# A nanobody against an Arthrobacter cupin

A proline, set in a loop just after an aspartate, was the landmark of this site on a cupin domain-containing protein from an unclassified Arthrobacter. All structures and outcomes here were computed, and none was measured.

Target sequence: MDAFFRDEGNVEEERWNDPLRGNIGFRTLLGDTPGTDSFVTGTARLPVGGLLALHRHFPPETYYVLEGRGVVTVSGVEQDVAAGSSVYIRGNAIHGIRNTGSETLRFFYALAADKFDDIDYQFLEVETDTG

Starting nanobody: QVQLVESGGGSVQAGGSLRLSCAASGYTNDIYAMAWFRQAPGKGDERVAVILPNTDLTNYADSVKGRFTISQDNAKNTVYLQMNSLKPEDTALYYCASFDRRANTLEWDNWGQGTQVTVSS

Computed backbone of the complex, before any changes:
Amino acid sequence: MDAFFRDEGNVEEERWNDPLRGNIGFRTLLGDTPGTDSFVTGTARLPVGGLLALHRHFPPETYYVLEGRGVVTVSGVEQDVAAGSSVYIRGNAIHGIRNTGSETLRFFYALAADKFDDIDYQFLEVETDTG
Amino acid sequence: QVQLVESGGGSVQAGGSLRLSCAASGYTNDIYAMAWFRQAPGKGDERVAVILPNTDLTNYADSVKGRFTISQDNAKNTVYLQMNSLKPEDTALYYCASFDRRANTLEWDNWGQGTQVTVSS
Repeated sequence: MDAFFRDEGNVEEERWNDPLRGNIGFRTLLGDTPGTDSFVTGTARLPVGGLLALHRHFPPETYYVLEGRGVVTVSGVEQDVAAGSSVYIRGNAIHGIRNTGSETLRFFYALAADKFDDIDYQFLEVETDTG
Repeated sequence: QVQLVESGGGSVQAGGSLRLSCAASGYTNDIYAMAWFRQAPGKGDERVAVILPNTDLTNYADSVKGRFTISQDNAKNTVYLQMNSLKPEDTALYYCASFDRRANTLEWDNWGQGTQVTVSS
């Protein structure tokens, strides 16, 4: 298959909402089914007060902010972002993004990976109790 | 460097309550998360509760949910653990940890020495 087409409005939003991953909704647009050759892409939204918690993964990533404003942290360095901001995140860099505005923060993301399910998201130590 | 000092431990009968404090000092502006852990004799460490100070997000181990509450003092770099309805099984060394947003690994990078909690029948 040489091309695959997906409209954002036709993709069901997935959500993470816990202190270890944050409060974020996202839609994987490319790189779910079918997989791709090196492009997992999607859109994400952070409600007011929402965030994607600090984490890392092997693929490098880029963000492009569509709406709202926030702060991106990469390797401990914070940078203000707003609509039109572009961010490069080197593979395995610890990073996150939080909404600092009064409106929803929406951004596009792209990961250098074939499939979303191939990406190992590592958040701050999440272990099951083995009492 | 962050230093963490716990207080508030002691002995109490089952059904009682204790409030632990964890005071952070030093370079605290970069603290991203704080947690309470406990270690009972002969058992591994258990993360009891976690809080992200810049947010209201908290999480609890199933063993303490509904009985323990983690909270913070907005101005004092101090995190509390309110422990209600204590059981003998809650007997452990309780210690706090912090995670610095500048850390090179996703591991808790500062630890306190702990405070002992003993719950008798």

Numbering was sequential along each chain, without an antibody scheme. The nanobody's CDR2 lay against that proline, target P19, while CDR1 met target A53 and L54 and CDR3 reached target E78, I94 and L124. Each trial edited the best design so far, called the parent.

## CDR3 around target L124

In trial 1, W108->Y gave a binder predicted to be about as effective as the parent. The tryptophan had rested on target L124 and E125 and hydrogen-bonded to E125. Tyrosine kept only L124, while binder L57 picked up target L51. The E125 bond seemed dispensable here, but W108 stayed.

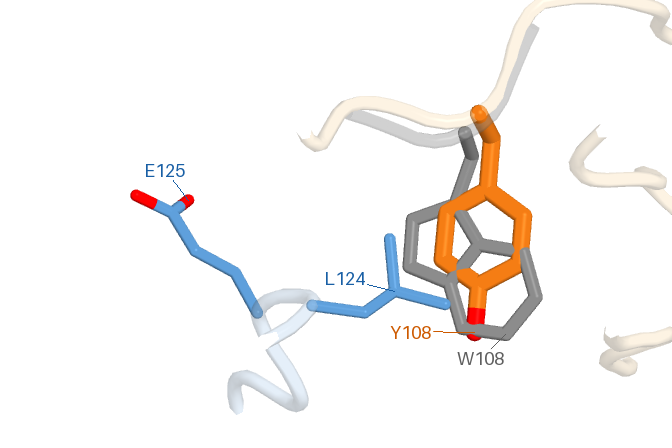
W108->Y beside target L124 and E125, with the old side chain gray, the new one orange and target residues blue. Dashes in these pictures mark polar contacts in a single prediction; some don't hold up in repeat predictions, and the text doesn't count them.

With L106->T in place in trial 2, the binder was predicted to underperform the parent by far. The leucine had nestled among target H55, R56, I94, Q122, F123 and L124, and the variant could not be placed reliably. Threonine, shorter and polar, probably suited that pocket poorly.

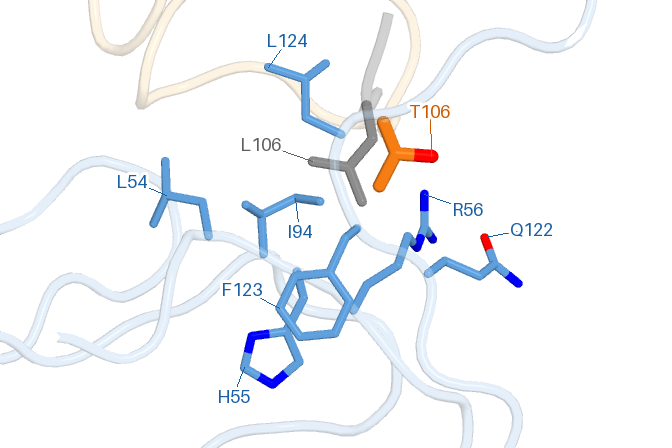
L106->T among target L54, H55, R56, I94 and Q122 to L124.

Trial 3, L106->V, was predicted to reduce affinity, again with no dependable pose. Valine is nonpolar but shares threonine's short, branched shape, so the pair suggested that both leucine's reach and its greasiness mattered. L106 remained.

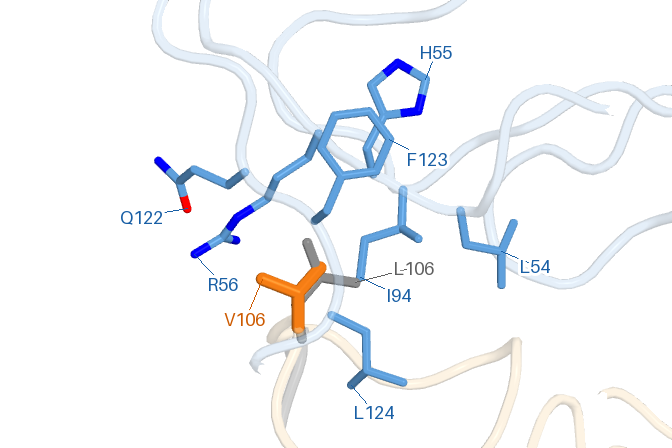
L106->V among target L54, H55, R56, I94 and Q122 to L124.

In trial 4, the F99->V variant outperformed the parent in predicted binding. Both side chains touched target L124, and the new contacts arose elsewhere: binder L52 with target L51, binder L57 with target N17, and binder N104 with target S75. The edit may have let the loops settle differently. This variant became the parent.

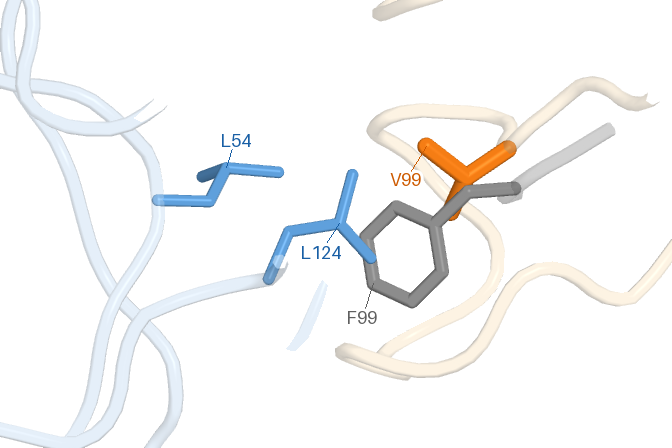
F99->V near target L54 and L124.

## Across the binding loops

Trial 5 combined T58->M, V99->M, R102->H and N104->Y, giving a far weaker predicted binder. In the parent, T58 had grazed target P19, V99 had met target L124, R102 had formed a salt bridge with target E78, and N104 had rested on target S75. No trustworthy pose emerged to single out a cause, and the set was dropped.

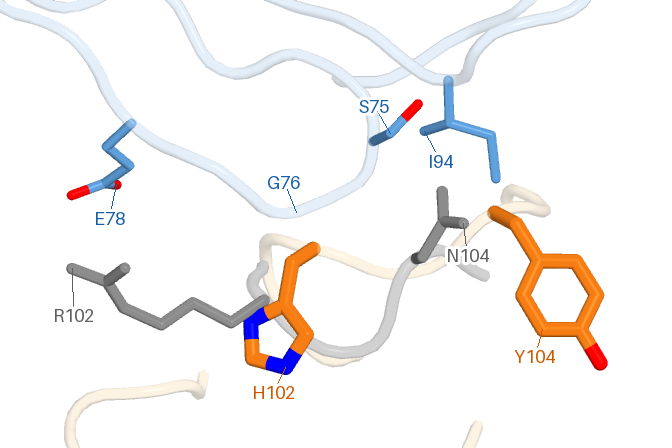
N104->Y and R102->H laid onto the parent's pose, near target S75, G76, E78 and I94.

With V50->G, V99->Y, T105->E and W108->M in trial 6, the modelled binder fell far below the parent. Glycine lost the contact with target P19, and methionine only brushed target L124, where tryptophan had covered both L124 and T128. Y99 still met L124, and E105 skimmed target R56 and I94.

Elsewhere, binder L52 left P19, and binder L57 traded target N17 and D18 for L51. Binder R101 and R102 gained contacts with target G76. Thinner nonpolar cover over P19 and L124 was a plausible cause, though no edit was isolated and none was kept.

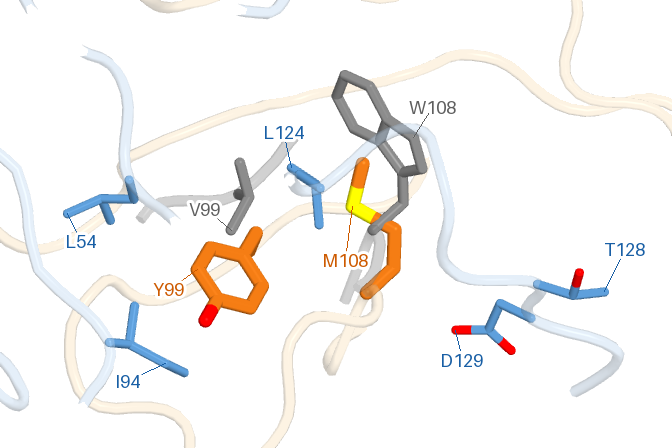
W108->M and V99->Y near target L54, I94, L124, T128 and D129.

Trial 7, with Y32->W, L52->K, T58->Y and E107->F, was predicted to reduce affinity sharply and yielded no reliable pose. Y32 had lain against target A53 and L54, hydrogen-bonding to the L54 backbone, and L52 had touched target P19 and L51. T58 and E107 had been marginal. Putting a charge against nonpolar residues may have hurt, but the edits could not be separated, and all were discarded.

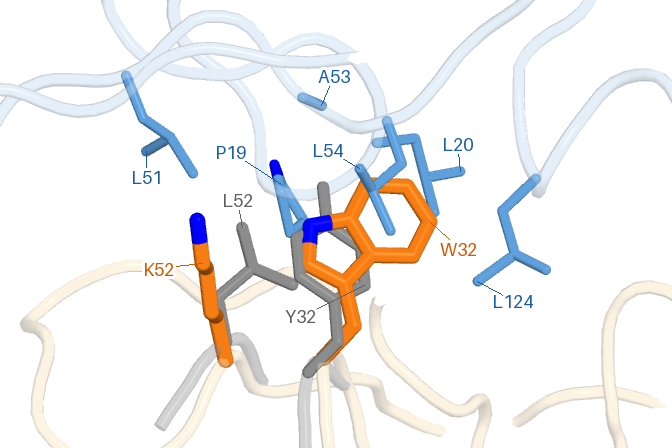
Y32->W and L52->K laid onto the parent's pose, near target P19, L51, A53 and L54.

In trial 8, the A103->S variant underperformed the parent in predicted binding and was set aside. Alanine had made no lasting contact, and serine only grazed target I94. Binder R102 gained target G76, but binder L57 lost target N17 and D18, so a small CDR3 edit apparently loosened CDR2.

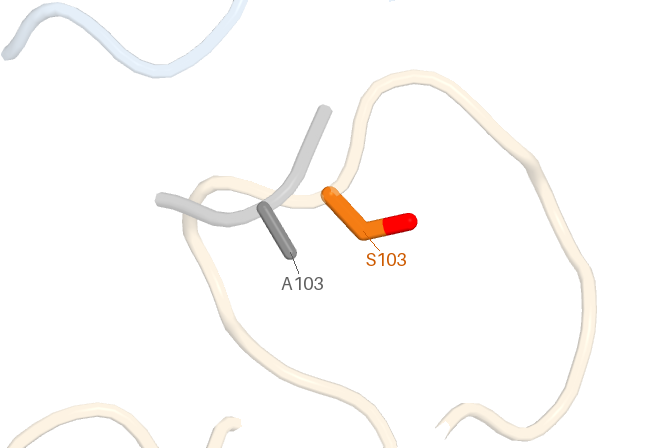
A103->S, with no target residue close enough to be drawn.

## CDR2 and the P19 loop

In trial 9, L52->F made a far weaker predicted binder. Leucine had bridged target P19 and L51, whereas phenylalanine held neither, and binder L57 lost target N17, D18 and G22. The rigid ring probably did not fit the space and disturbed its neighbor. L52 stayed.

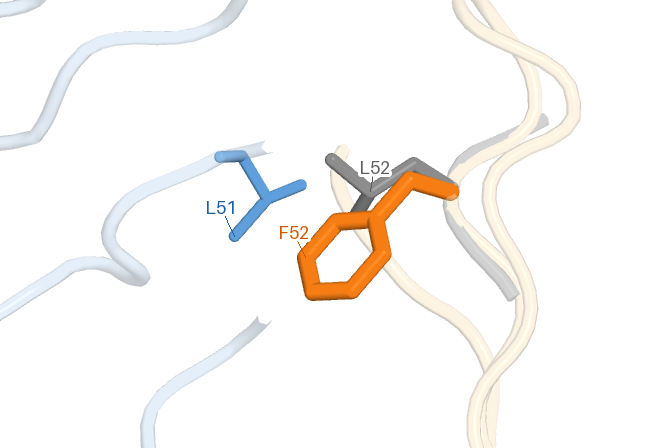
L52->F near target L51, with the parent laid onto the new pose.

With N59->M in trial 10, the binder was predicted to outbind the parent. Asparagine had touched only target P19, while methionine stretched along target D18, P19 and L20. A longer, flexible, nonpolar side chain likely covered this loop better than an amide could. M59 was carried forward.

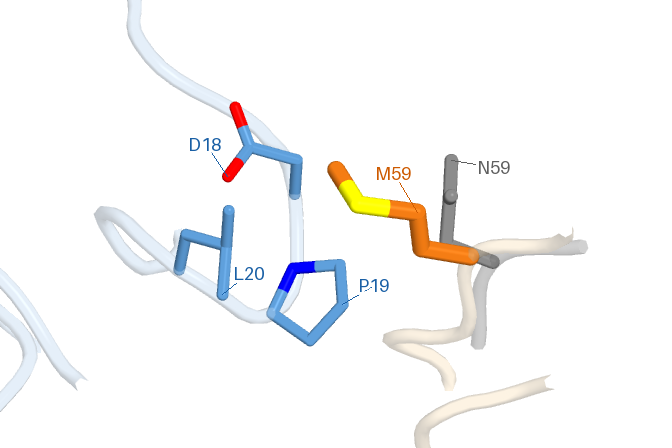
N59->M beside target D18, P19 and L20.

## Target E78 and the wider interface

Trial 11, R102->N, was neutral for predicted affinity. Arginine's contact and salt bridge with target E78 gave way to a faint touch on target G76. The charge pair evidently added little, as is common where water competes for both partners. The parent kept R102.

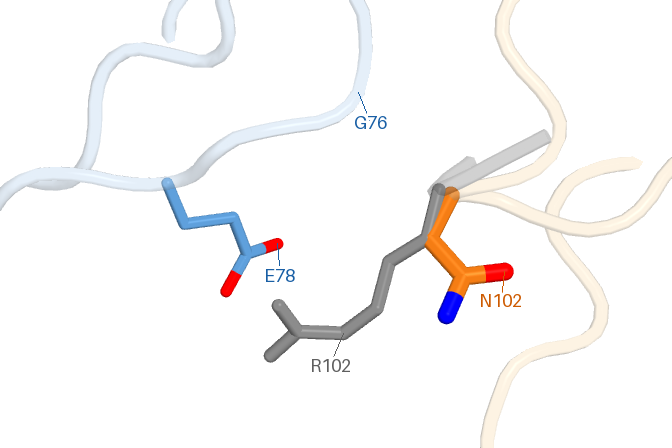
R102->N near target G76 and E78.

In trial 12, a variant with Y32->F, L52->F, N104->D and T105->N bound far less well than the parent in the prediction, with no credible pose. The edits removed the tyrosine's hydroxyl near target L54, put a charge where N104 had met target S75, and altered a residue that had skimmed target I94. L52->F had already been damaging alone, so the others could not be judged. None was retained.

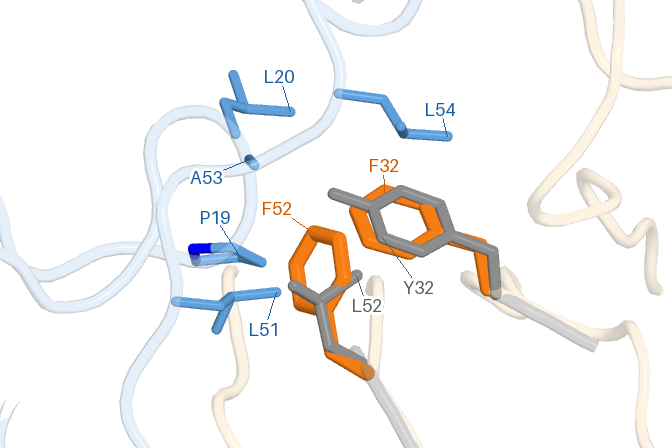
Y32->F and L52->F laid onto the parent's pose, near target P19, L51, A53 and L54.

Trial 13 brought together I31->L, A33->V, P53->I and V99->H, giving a stronger predicted binder. Binder positions 31 and 53 made no lasting contact before or after. V33 rested on target L124, which alanine had barely reached, and H99 kept valine's contact there.

Meanwhile, binder L57 lost target N23, binder L106 lost target L124, and binder R102 lost its salt bridge with target E78. The fuller contact from V33 may have helped, but no edit could take the credit alone. All four entered the parent.

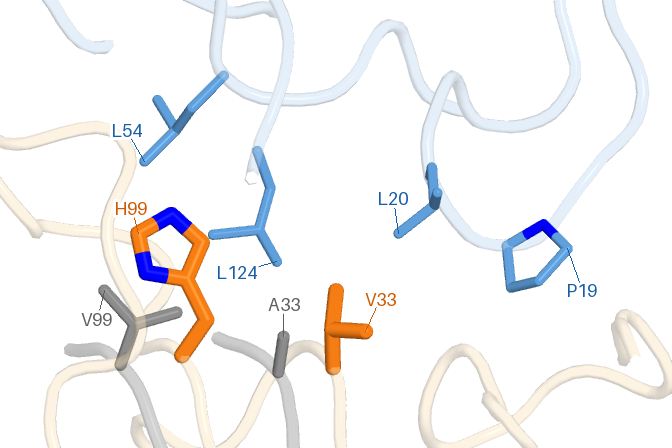
A33->V and V99->H near target P19, L20, L54 and L124.

## The S75 loop and the CDR2 flank

With N104->Y alone in trial 14, the binder was predicted to fall well short of the parent. Asparagine had sat against target S75, and the variant found no convincing pose. The ring was probably too bulky for that loop, which may also have contributed to trial 5. N104 stayed.

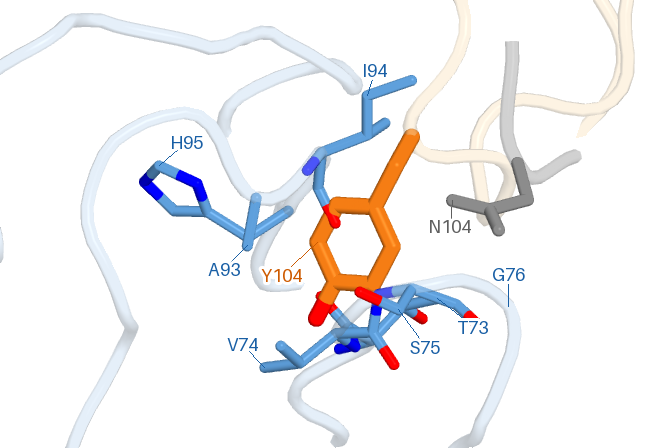
N104->Y laid onto the parent's pose, near target T73 to G76 and A93 to H95.

Trial 15 repeated L52->F on the newer parent, and it was predicted to reduce affinity greatly. Leucine had still been touching target P19 and L51, and this time the variant could not be placed with confidence. The intervening edits had apparently made no room for a ring, and L52 remained.

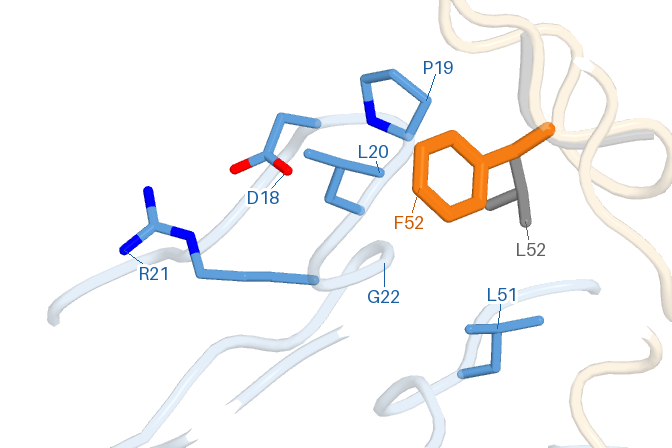
L52->F laid onto the parent's pose, near target D18 to G22 and L51.

In trial 16, the T58->L variant fell far behind the parent in predicted binding. Threonine had only grazed target P19. In a shifted pose, leucine touched target D129 and formed a backbone-to-backbone hydrogen bond with target E127, while binder W108 lost its contact and hydrogen bond with target E125. The new contacts apparently did not make up for the shift, and T58 was kept.

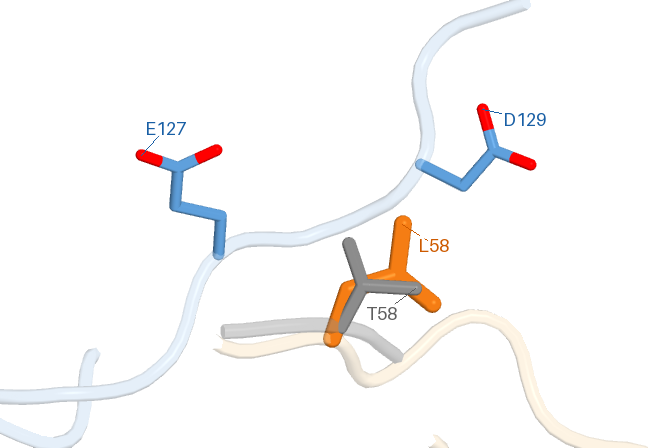
T58->L near target E127 and D129, with the parent laid onto the new pose.

## The whole interface

The best design came from trial 13 and carried I31->L, A33->V, P53->I, N59->M and F99->H, the last by way of valine. It was predicted to bind far better than the start, with a confidently modelled interface.

Final nanobody: QVQLVESGGGSVQAGGSLRLSCAASGYTNDLYVMAWFRQAPGKGDERVAVILINTDLTMYADSVKGRFTISQDNAKNTVYLQMNSLKPEDTALYYCASHDRRANTLEWDNWGQGTQVTVSS

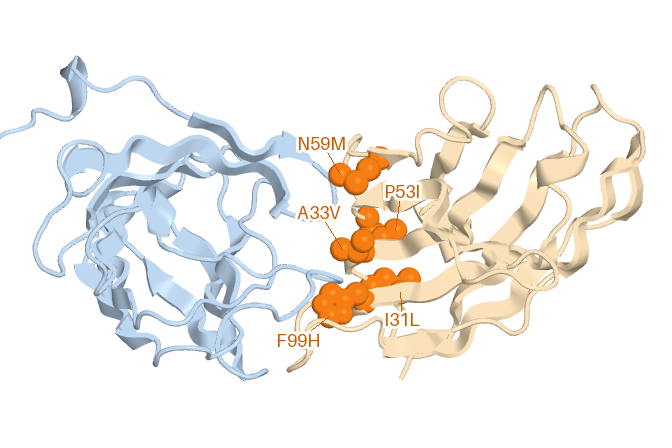
The whole final complex, with the target pale blue, the binder pale orange and side chains that differ from the start as orange spheres.

The predictions favored well-fitted nonpolar contact in two places. Around target P19, binder V50, L52, L57 and M59 formed the cover, with leucine preferred to phenylalanine at 52 and methionine to asparagine at 59. Across the site, binder L106 filled the pocket by target H55, I94 and F123, while binder V33, H99 and W108 surrounded target L124. Tyrosine could stand in at 108, and position 99 followed no simple size rule.

Binder Y32 hydrogen-bonded to the backbone of target L54, and binder R47 and R101 paired with target E125 and E78, though none was tested alone. The salt bridge from binder R102 appeared optional.

The predictions disfavored short, branched residues at binder position 106, aromatic rings at 52 and 104, serine at 103 and leucine at 58. Overall, they favored extending nonpolar cover along the P19 loop while keeping the close fits and the pose intact.